How does a small protein hold on to a surface that is part exposed strand and part greasy helix? The strand offers backbone hydrogen bonds, which need precise alignment, while the helix offers hydrophobic side chains bordered by charges. That is the problem posed by our target, an Imm1 family immunity protein from Actinomycetes.

Here is the target: MLGVITNGNRAMIMAMDEPGDPGQHAVDPGAEGEEGGYRLGNGQVDRYDNSETVPLHVALDVVRELIDHGRRPATVAWHDDRG

And here is the starting minibinder, 94 residues long: SRRRAIEIYFEIPPGSGGLIFMRRVDGEPVELDRRRDRARVRFEPDASPEEVSAAGRRALRAYLRERLRELEESGDPEFDSLKRMIEAFLEVLA

The two are predicted to dock like this:
């Protein structure tokens, strides 16, 4: 399962077995800075380092690959959040 | 052998401001809570990758258009990022 959260410019992408489980997230290791505006719901708005998110077009490519092929693209790096 | 399905799920949780869940499952479908808002597309085991992609895109685009229309009717700026993401997904799934 993927969870995708956007601020309209970038997206935080989580891969997990069930909602709320730790898993992996997509990273952009060369990206600098931080952005906010990641609205989860119920008034919660998060900020993430840009290295912990991807450009929106990359997130759209991840979603397309999942739908068309049932896999994550090899060109996106992931960080293991499960310890 | 038994029929199996390829299922694609999109789910926008109630009250989401920008969070979308999605998964693709090959094999025997797992029974899921029918009361959740989601798009679900099922295919025969012998469906070609092209048939799965085309039908999946068409079904998911229909679901996303309906969700977008609902968000536009509400007009609540809390959902602006979700609306933009849905619009972007509609273009990708075209």
């Amino acid at each position: 399962m993927l969870g995708v959260i956007t601020n309209g410019n970038r997206a935080m992408i989580m891969a997990m077995d069930e909602p709320g489980d730790p898993g992996q997230h997509a990273v952009d290791p060369g990206a600098e800075g931080e952005e906010g505006g990641y609205r989860l719901g119920n008034g919660q708005v998060d900020r993430y380092d840009n290295s912990e998110t991807v450009p929106l077009h990359v997130a759209l490519d991840v979603v397309r690959e999942l739908i068309d092929h049932g896999r994550r693209p090899a060109t996106v790096a992931w960080h293991d959040d499960r310890g | 052998s038994r029929r199996r399905a390829i299922e694609i799920y999109f789910e926008i949780p109630p009250g989401s401001g920008g969070l979308i869940f999605m998964r693709r499952v090959d094999g025997e479908p797992v029974e899921l809570d029918r009361r959740r808002d989601r798009a679900r597309v099922r295919f025969e085991p012998d469906a070609s990758p092209e048939e799965v992609s085309a039908a999946g895109r068409r079904a998911l685009r229909a679901y996303l258009r309906e969700r977008l229309r609902e968000l536009e009717e509400s007009g609540d700026p809390e959902f602006d990022s979700l609306k933009r993401m849905i619009e972007a997904f509609l273009e990708v799934l075209a």

Every structure and every change in binding we discuss is computed, not measured.

At the outset, the binder's second strand pairs with the backbone of target Leu2 and Val4. Its second helix covers target Leu60 and Val63, and its first helix reaches target Ile67 and Asp68. This is our first working design.

## Design 1: R23Y, S81H

The R23Y and S81H variant is compared with the working design, and its predicted binding is judged worse. On the binder's second strand, Arg23 lies against target Met1 and forms a salt bridge with Glu18. Neutral tyrosine gives that up and lies against target Leu66 and Gly70. On the second helix, His81 loses serine's close fit against target Thr6 and Asn7. Either loss could matter.

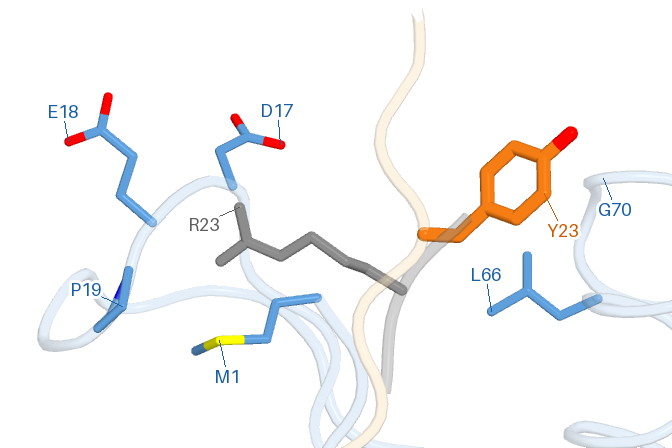
R23Y near target Met1, Glu18 and Leu66, with the old side chain gray, the new one orange and target residues blue. Here and below, any dashes link polar atoms that lie close in one sampled model; a bond that most other predictions lack is treated as absent in the text.

## Design 2: M22R, V92A

Let's talk about M22R with V92A. Predicted binding hardly changes, so neither is kept. Binder Met22 pairs with the backbone of target Leu2 and touches Val4 and Val63, whereas arginine rests on target Met1. The smaller Ala92 withdraws from target Leu60 and Arg64. Binder Phe89 gains contact with target Ala59, perhaps compensating.

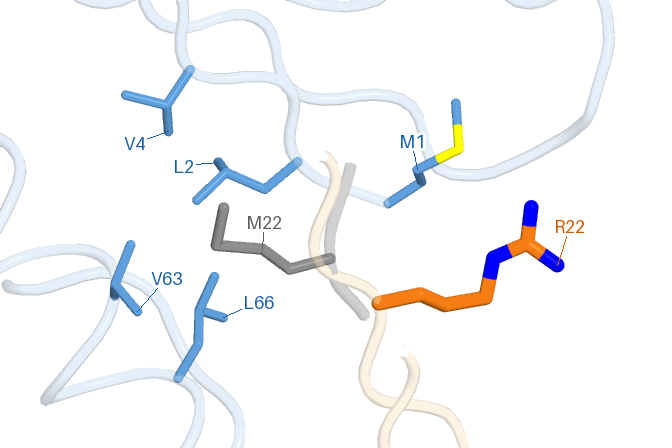
M22R beside target Met1, Leu2, Val4 and Val63.

## Design 3: I20M, R23F

Set against the working design, the I20M and R23F variant has far inferior predicted binding. Binder Ile20 had paired with target Val4, and Arg23 with target Glu18; now the binder cannot be placed reliably. Losing a strand-favoring branched residue and a charge together may be responsible.

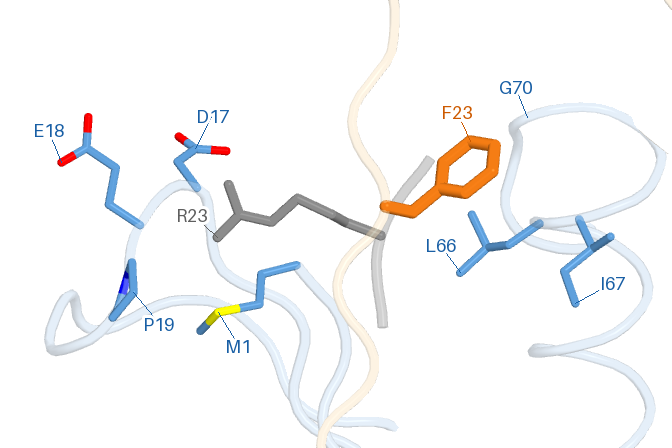
R23F with target Met1, Glu18, Leu66 and Ile67.

## Design 4: F10D, R23K

Introducing F10D and R23K sharply decreases predicted affinity. No trustworthy arrangement of the complex emerges. Lysine preserves the charge that faced target Glu18, but aspartate puts a charge where the first strand's Phe10 covered target Ile67. That looks the harsher substitution, though the two are not separated.

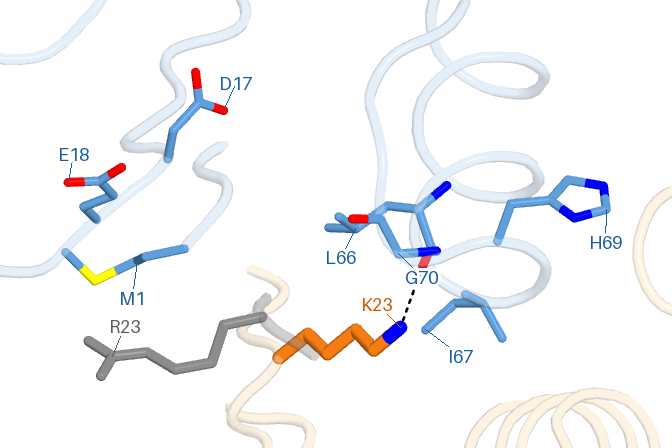
R23K with target Met1, Asp17 and Glu18.

## Design 5: G17H, F21I, S53A

Under G17H, F21I and S53A, the interface is expected to become stronger, and this becomes the working design. Where the loop's Gly17 only grazed the target, histidine lies against target Thr6 and Arg39 and makes backbone hydrogen bonds with both. Phe21 sat on target Gly3; isoleucine pairs with target Leu2 and reaches the hydrophobic Val63 and Leu66. Ala53 still touches target Asp68, without serine's hydrogen bond.

Notice that the strand pairing slips by one residue: binder positions 19 and 21 take over from 20 and 22. The new alignment may explain the gain, but we cannot credit one substitution.

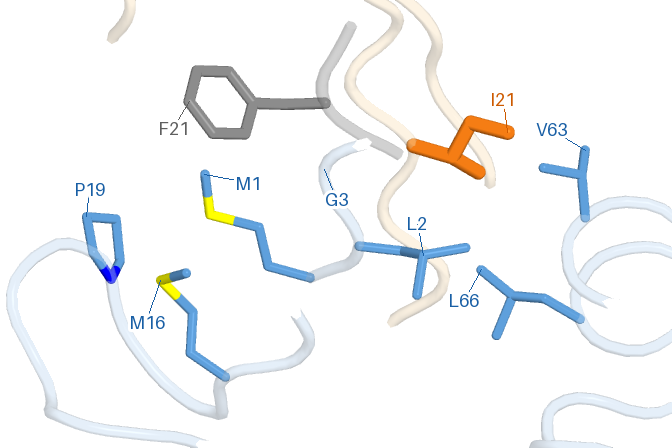
F21I among target Leu2, Gly3, Val63 and Leu66.

## Design 6: A53S, S81G, E87R

According to the structural model, A53S, S81G and E87R leave binding about the same, and the working design stands. Binder Ser53 recovers its hydrogen bond to target Asp68, while Gly81 loses one to the backbone of target Asn7, possibly an even trade. Binder position 87 makes no lasting contact with either charge.

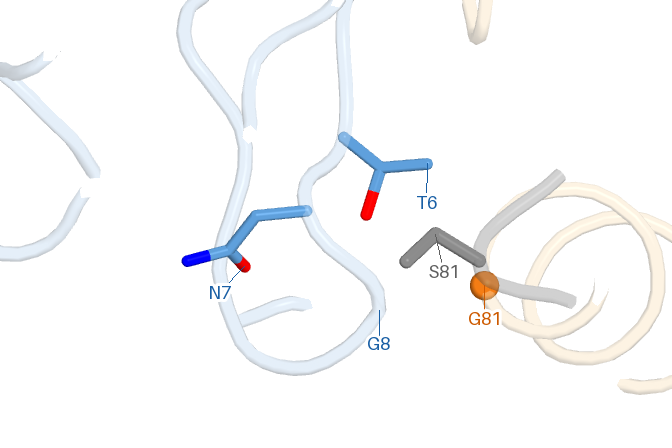
S81G beside target Thr6, Asn7 and Gly8.

## Design 7: P49Q, F89L

The P49Q and F89L variant is weighed against the working design, and its predicted binding is judged better. We carry both forward. On the first helix, Pro49 had no stable contact, whereas glutamine's amide hydrogen-bonds to target His69. Leu89 covers target Leu60 and Val63 as phenylalanine did, and binder Leu93 now meets target Arg64. The smaller side chain may let the helix settle, though the new bond could matter as much.

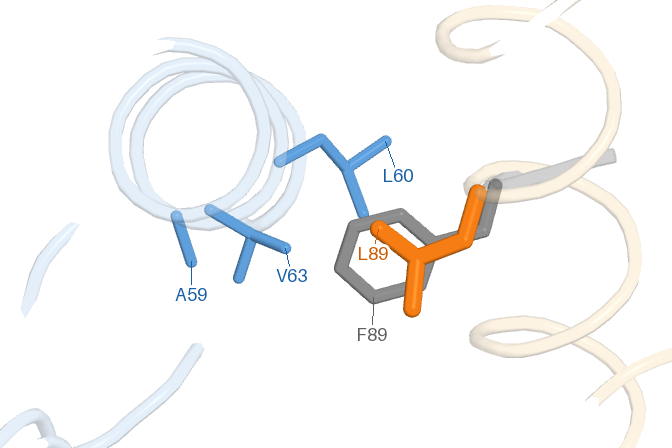
F89L facing target Ala59, Leu60 and Val63.

## Design 8: L19R, R84P

Let's turn to L19R with R84P. The pair is predicted to hurt binding badly. Binder Leu19 had paired with target Val4, and Arg84 had bonded to the backbone of target Gly8. With no dependable placement now, we can only infer that proline disrupts the second helix, or that a charge suits this strand position poorly.

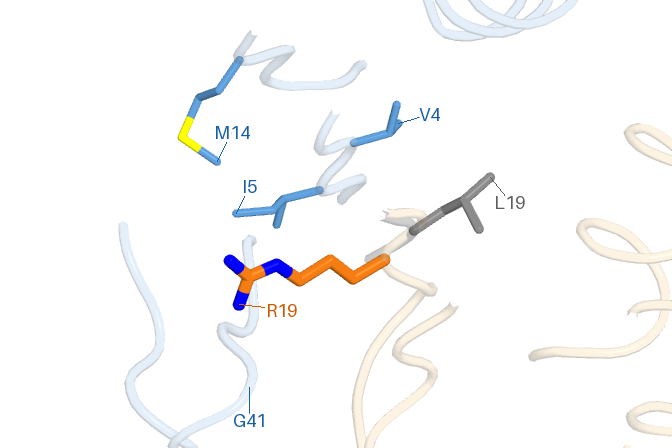
L19R near target Val4, Ile5 and Met14.

## Design 9: G18I, S48T, E78A

Set beside the working design, the G18I, S48T and E78A variant is practically indistinguishable in predicted binding and is not adopted. Ile18 reaches target Gly3 and Ile5, where glycine offered little, but the neighboring binder loop releases target Thr6 and Leu40. Ala78 replaces a salt bridge to target Arg39 with packing and a backbone hydrogen bond. Binder position 48 stays out of contact. Gains and losses may cancel.

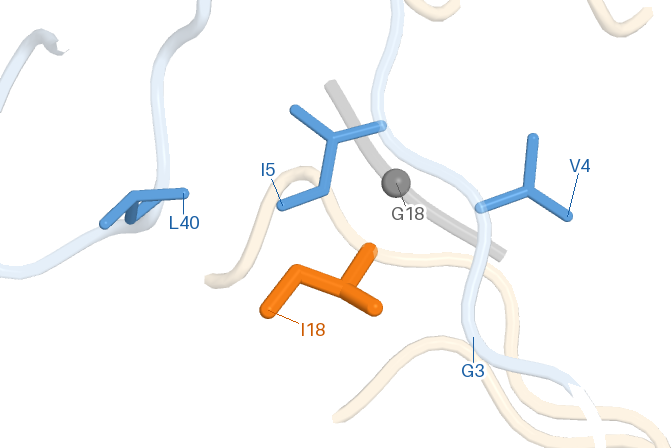
G18I near target Gly3, Ile5 and Leu40.

## Design 10: G18S, R23K, L89F

Introducing G18S, R23K and L89F greatly decreases computed affinity. Ser18, like glycine, only skims the target, and Lys23 loosens arginine's contact with target Gly70. Phe89 still covers target Leu60 and Val63, but binder Leu93 loses target Arg64. That fits our idea about leucine at 89, although these small shifts hardly explain so large a drop.

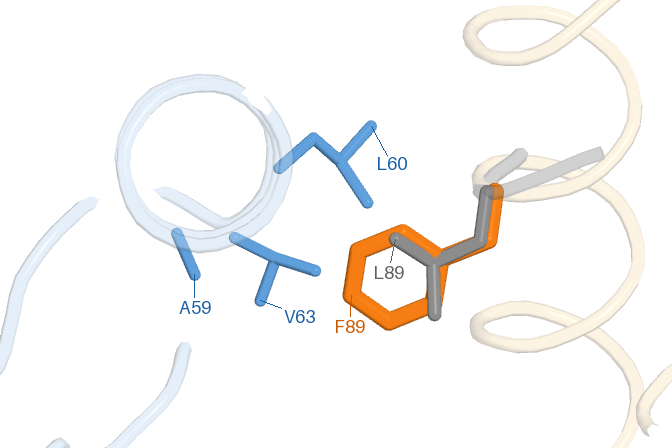
L89F opposite target Ala59, Leu60 and Val63.

## Design 11: M22R, G56M

Under M22R and G56M, the modelled interface becomes stronger, giving us a new working design. On the first helix, Gly56 scarcely reached target Ile67; methionine lays a flexible hydrophobic chain against it. Binder position 22 touches target Met1 before and after. Elsewhere, binder Gln49 moves its hydrogen bond to the backbone of target Asp68, and Ile21 leaves target Val63. Filling the space beside target Ile67 is the likelier benefit, but G56M is not tested alone.

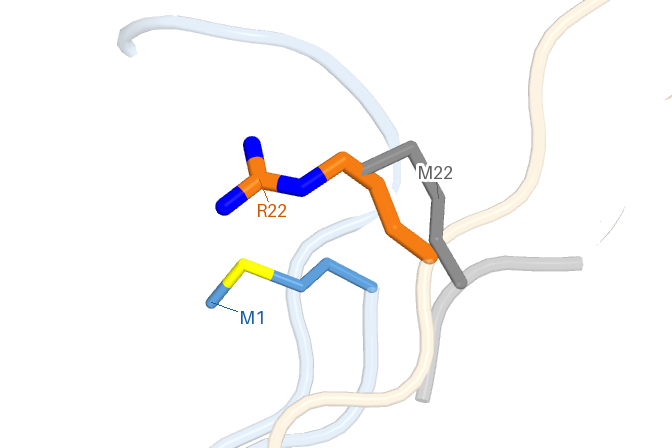
M22R next to target Met1.

## Design 12: G18I, R65Q, M85L

According to the model, G18I, R65Q and M85L decrease binding. Ile18 gains target Ile5, while binder His17 abandons target Thr6 for Leu40. On the second helix, Leu85 keeps target Thr6 but exchanges methionine's contact with target Leu56 for Val4. Binder position 65 remains off the interface. The rearranged loop is one possible cause.

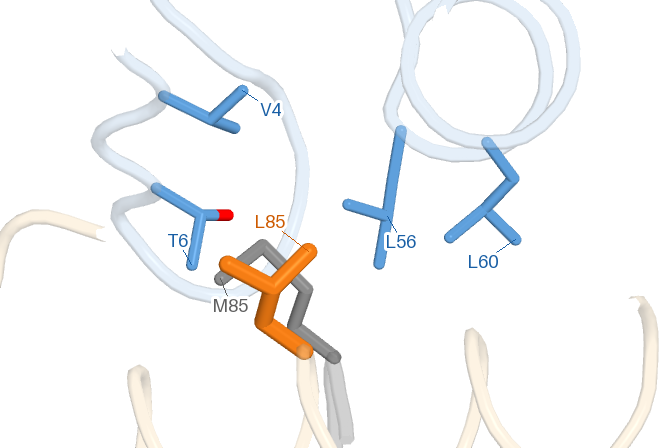
M85L among target Val4, Thr6, Leu56 and Leu60.

## Design 13: G18I, Y63W

The G18I and Y63W variant is compared with the working design, and its computed binding is judged worse. Neither aromatic residue at binder position 63 engages the target steadily. Again Ile18 meets target Ile5, and again binder His17 lets go of target Thr6, suggesting that bulk at 18 displaces the loop.

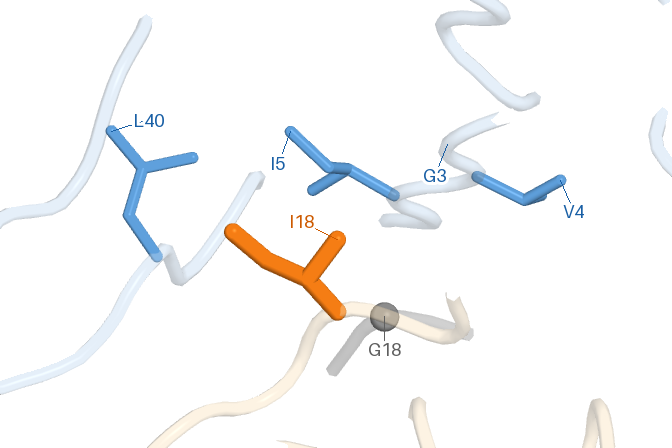
G18I alongside target Val4, Ile5 and Leu40.

## Design 14: M85L, V92A

Let's talk about M85L with V92A. They make no clear difference to predicted binding, so the working design stays. Leu85 holds target Thr6 but loses Leu56, and Ala92 only brushes target Leu60, which valine covered. These two helix positions seem to tolerate shorter nonpolar side chains.

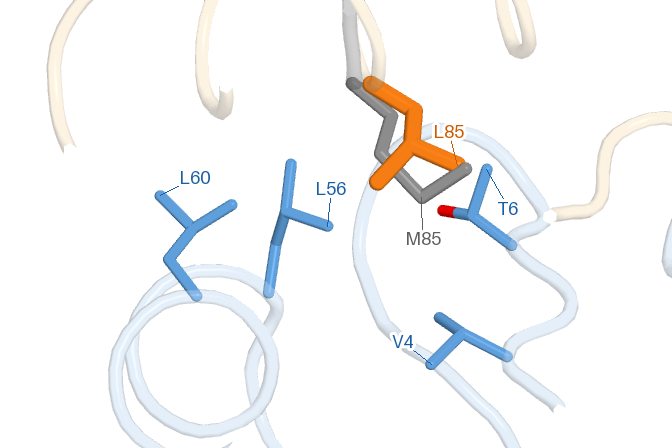
M85L near target Thr6 and Leu56.

## Design 15: F10V, E78R

Set against the working design, the F10V and E78R variant shows far inferior modelled binding. Val10 falls short of target Ile67, which the phenyl ring reached. Arg78 replaces a salt bridge to target Arg39 with a like charge that barely approaches it. Binder Ala88 also loses target Leu60. Both substitutions are plausible culprits.

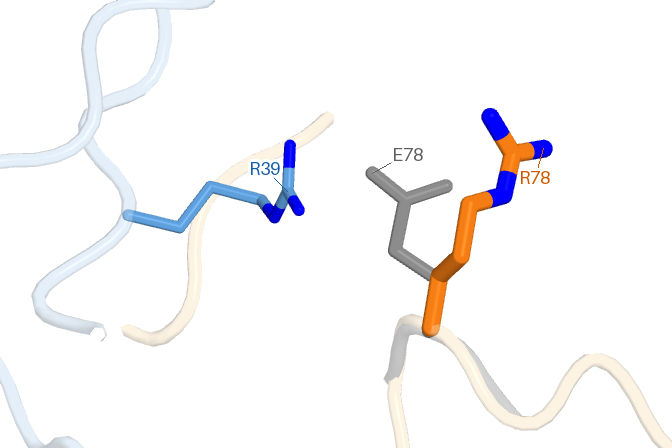
E78R with target Arg39.

## Design 16: L19A, L89M

Introducing L19A and L89M steeply decreases expected affinity. Ala19 keeps the backbone bond to target Val4, and Met89 still covers target Leu60 and Val63. The losses lie elsewhere: binder Ser16, Leu60 and Met85 part from target Leu40, Ile67 and Leu56, respectively, although binder Ile21 and Gln49 gain packing. Alanine may support the strand less well, but the local contacts do not explain the size of this effect.

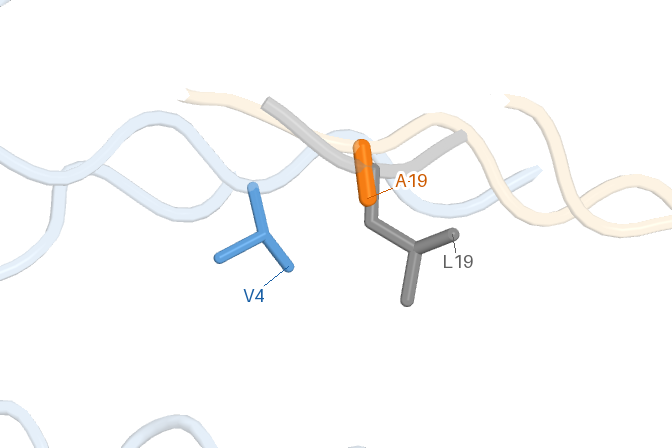
L19A beside target Val4.

## Design 17: G18I, M85L, V92A

Under G18I, M85L and V92A, the interface is predicted to become weaker. Leu85 touches target Val4 and Thr6, and Ala92 retreats from target Leu60. Those two substitutions were neutral together in design 14, so the comparison points to G18I. Isoleucine again gains target Ile5 as binder His17 loses target Thr6. Glycine probably lets the loop sit more favorably, a cost that design 9, with its different background and companion substitutions, may have masked.

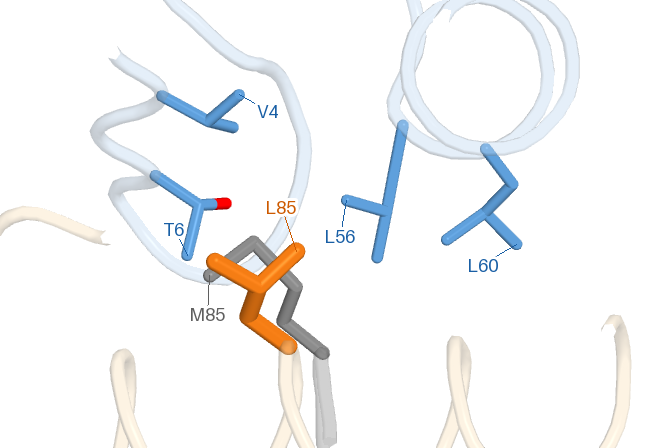
M85L with target Val4, Thr6 and Leu56.

## What this target wants

The best overall is design 11, which carries G17H, F21I, M22R, P49Q, S53A, G56M and F89L. It is predicted to bind far better than the start, with a confidently modelled interface.

Its sequence is: SRRRAIEIYFEIPPGSHGLIIRRRVDGEPVELDRRRDRARVRFEPDASQEEVAAAMRRALRAYLRERLRELEESGDPEFDSLKRMIEALLEVLA

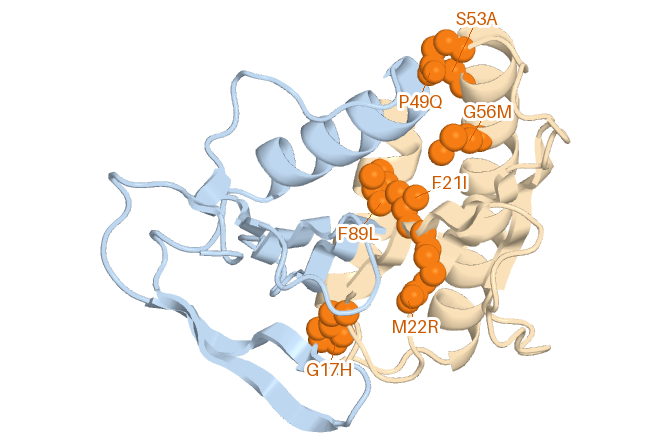
The final complex, with the target pale blue, the binder pale orange and side chains that differ from the start as orange spheres.

The predictions favor a binder strand whose Leu19 and Ile21 pair with target Val4 and Leu2, preceded by a flexible Gly18 and by His17 bonded to target Thr6 and Arg39. They favor large hydrophobic side chains around target Ile67, supplied by binder Phe10, Met56 and Leu60, and leucine at binder position 89 over target Leu60 and Val63. At the rim they favor polar partners: binder Gln49 and Arg57 for target Asp68, and binder Glu78 for target Arg39. Binder positions 85 and 92 appear more forgiving.

Most substitutions came in groups, so the warnings are tentative. The predictions lean against shrinking or charging binder positions 10 and 19, adding bulk at 18, placing proline within the second helix, and facing target Arg39 with another positive charge.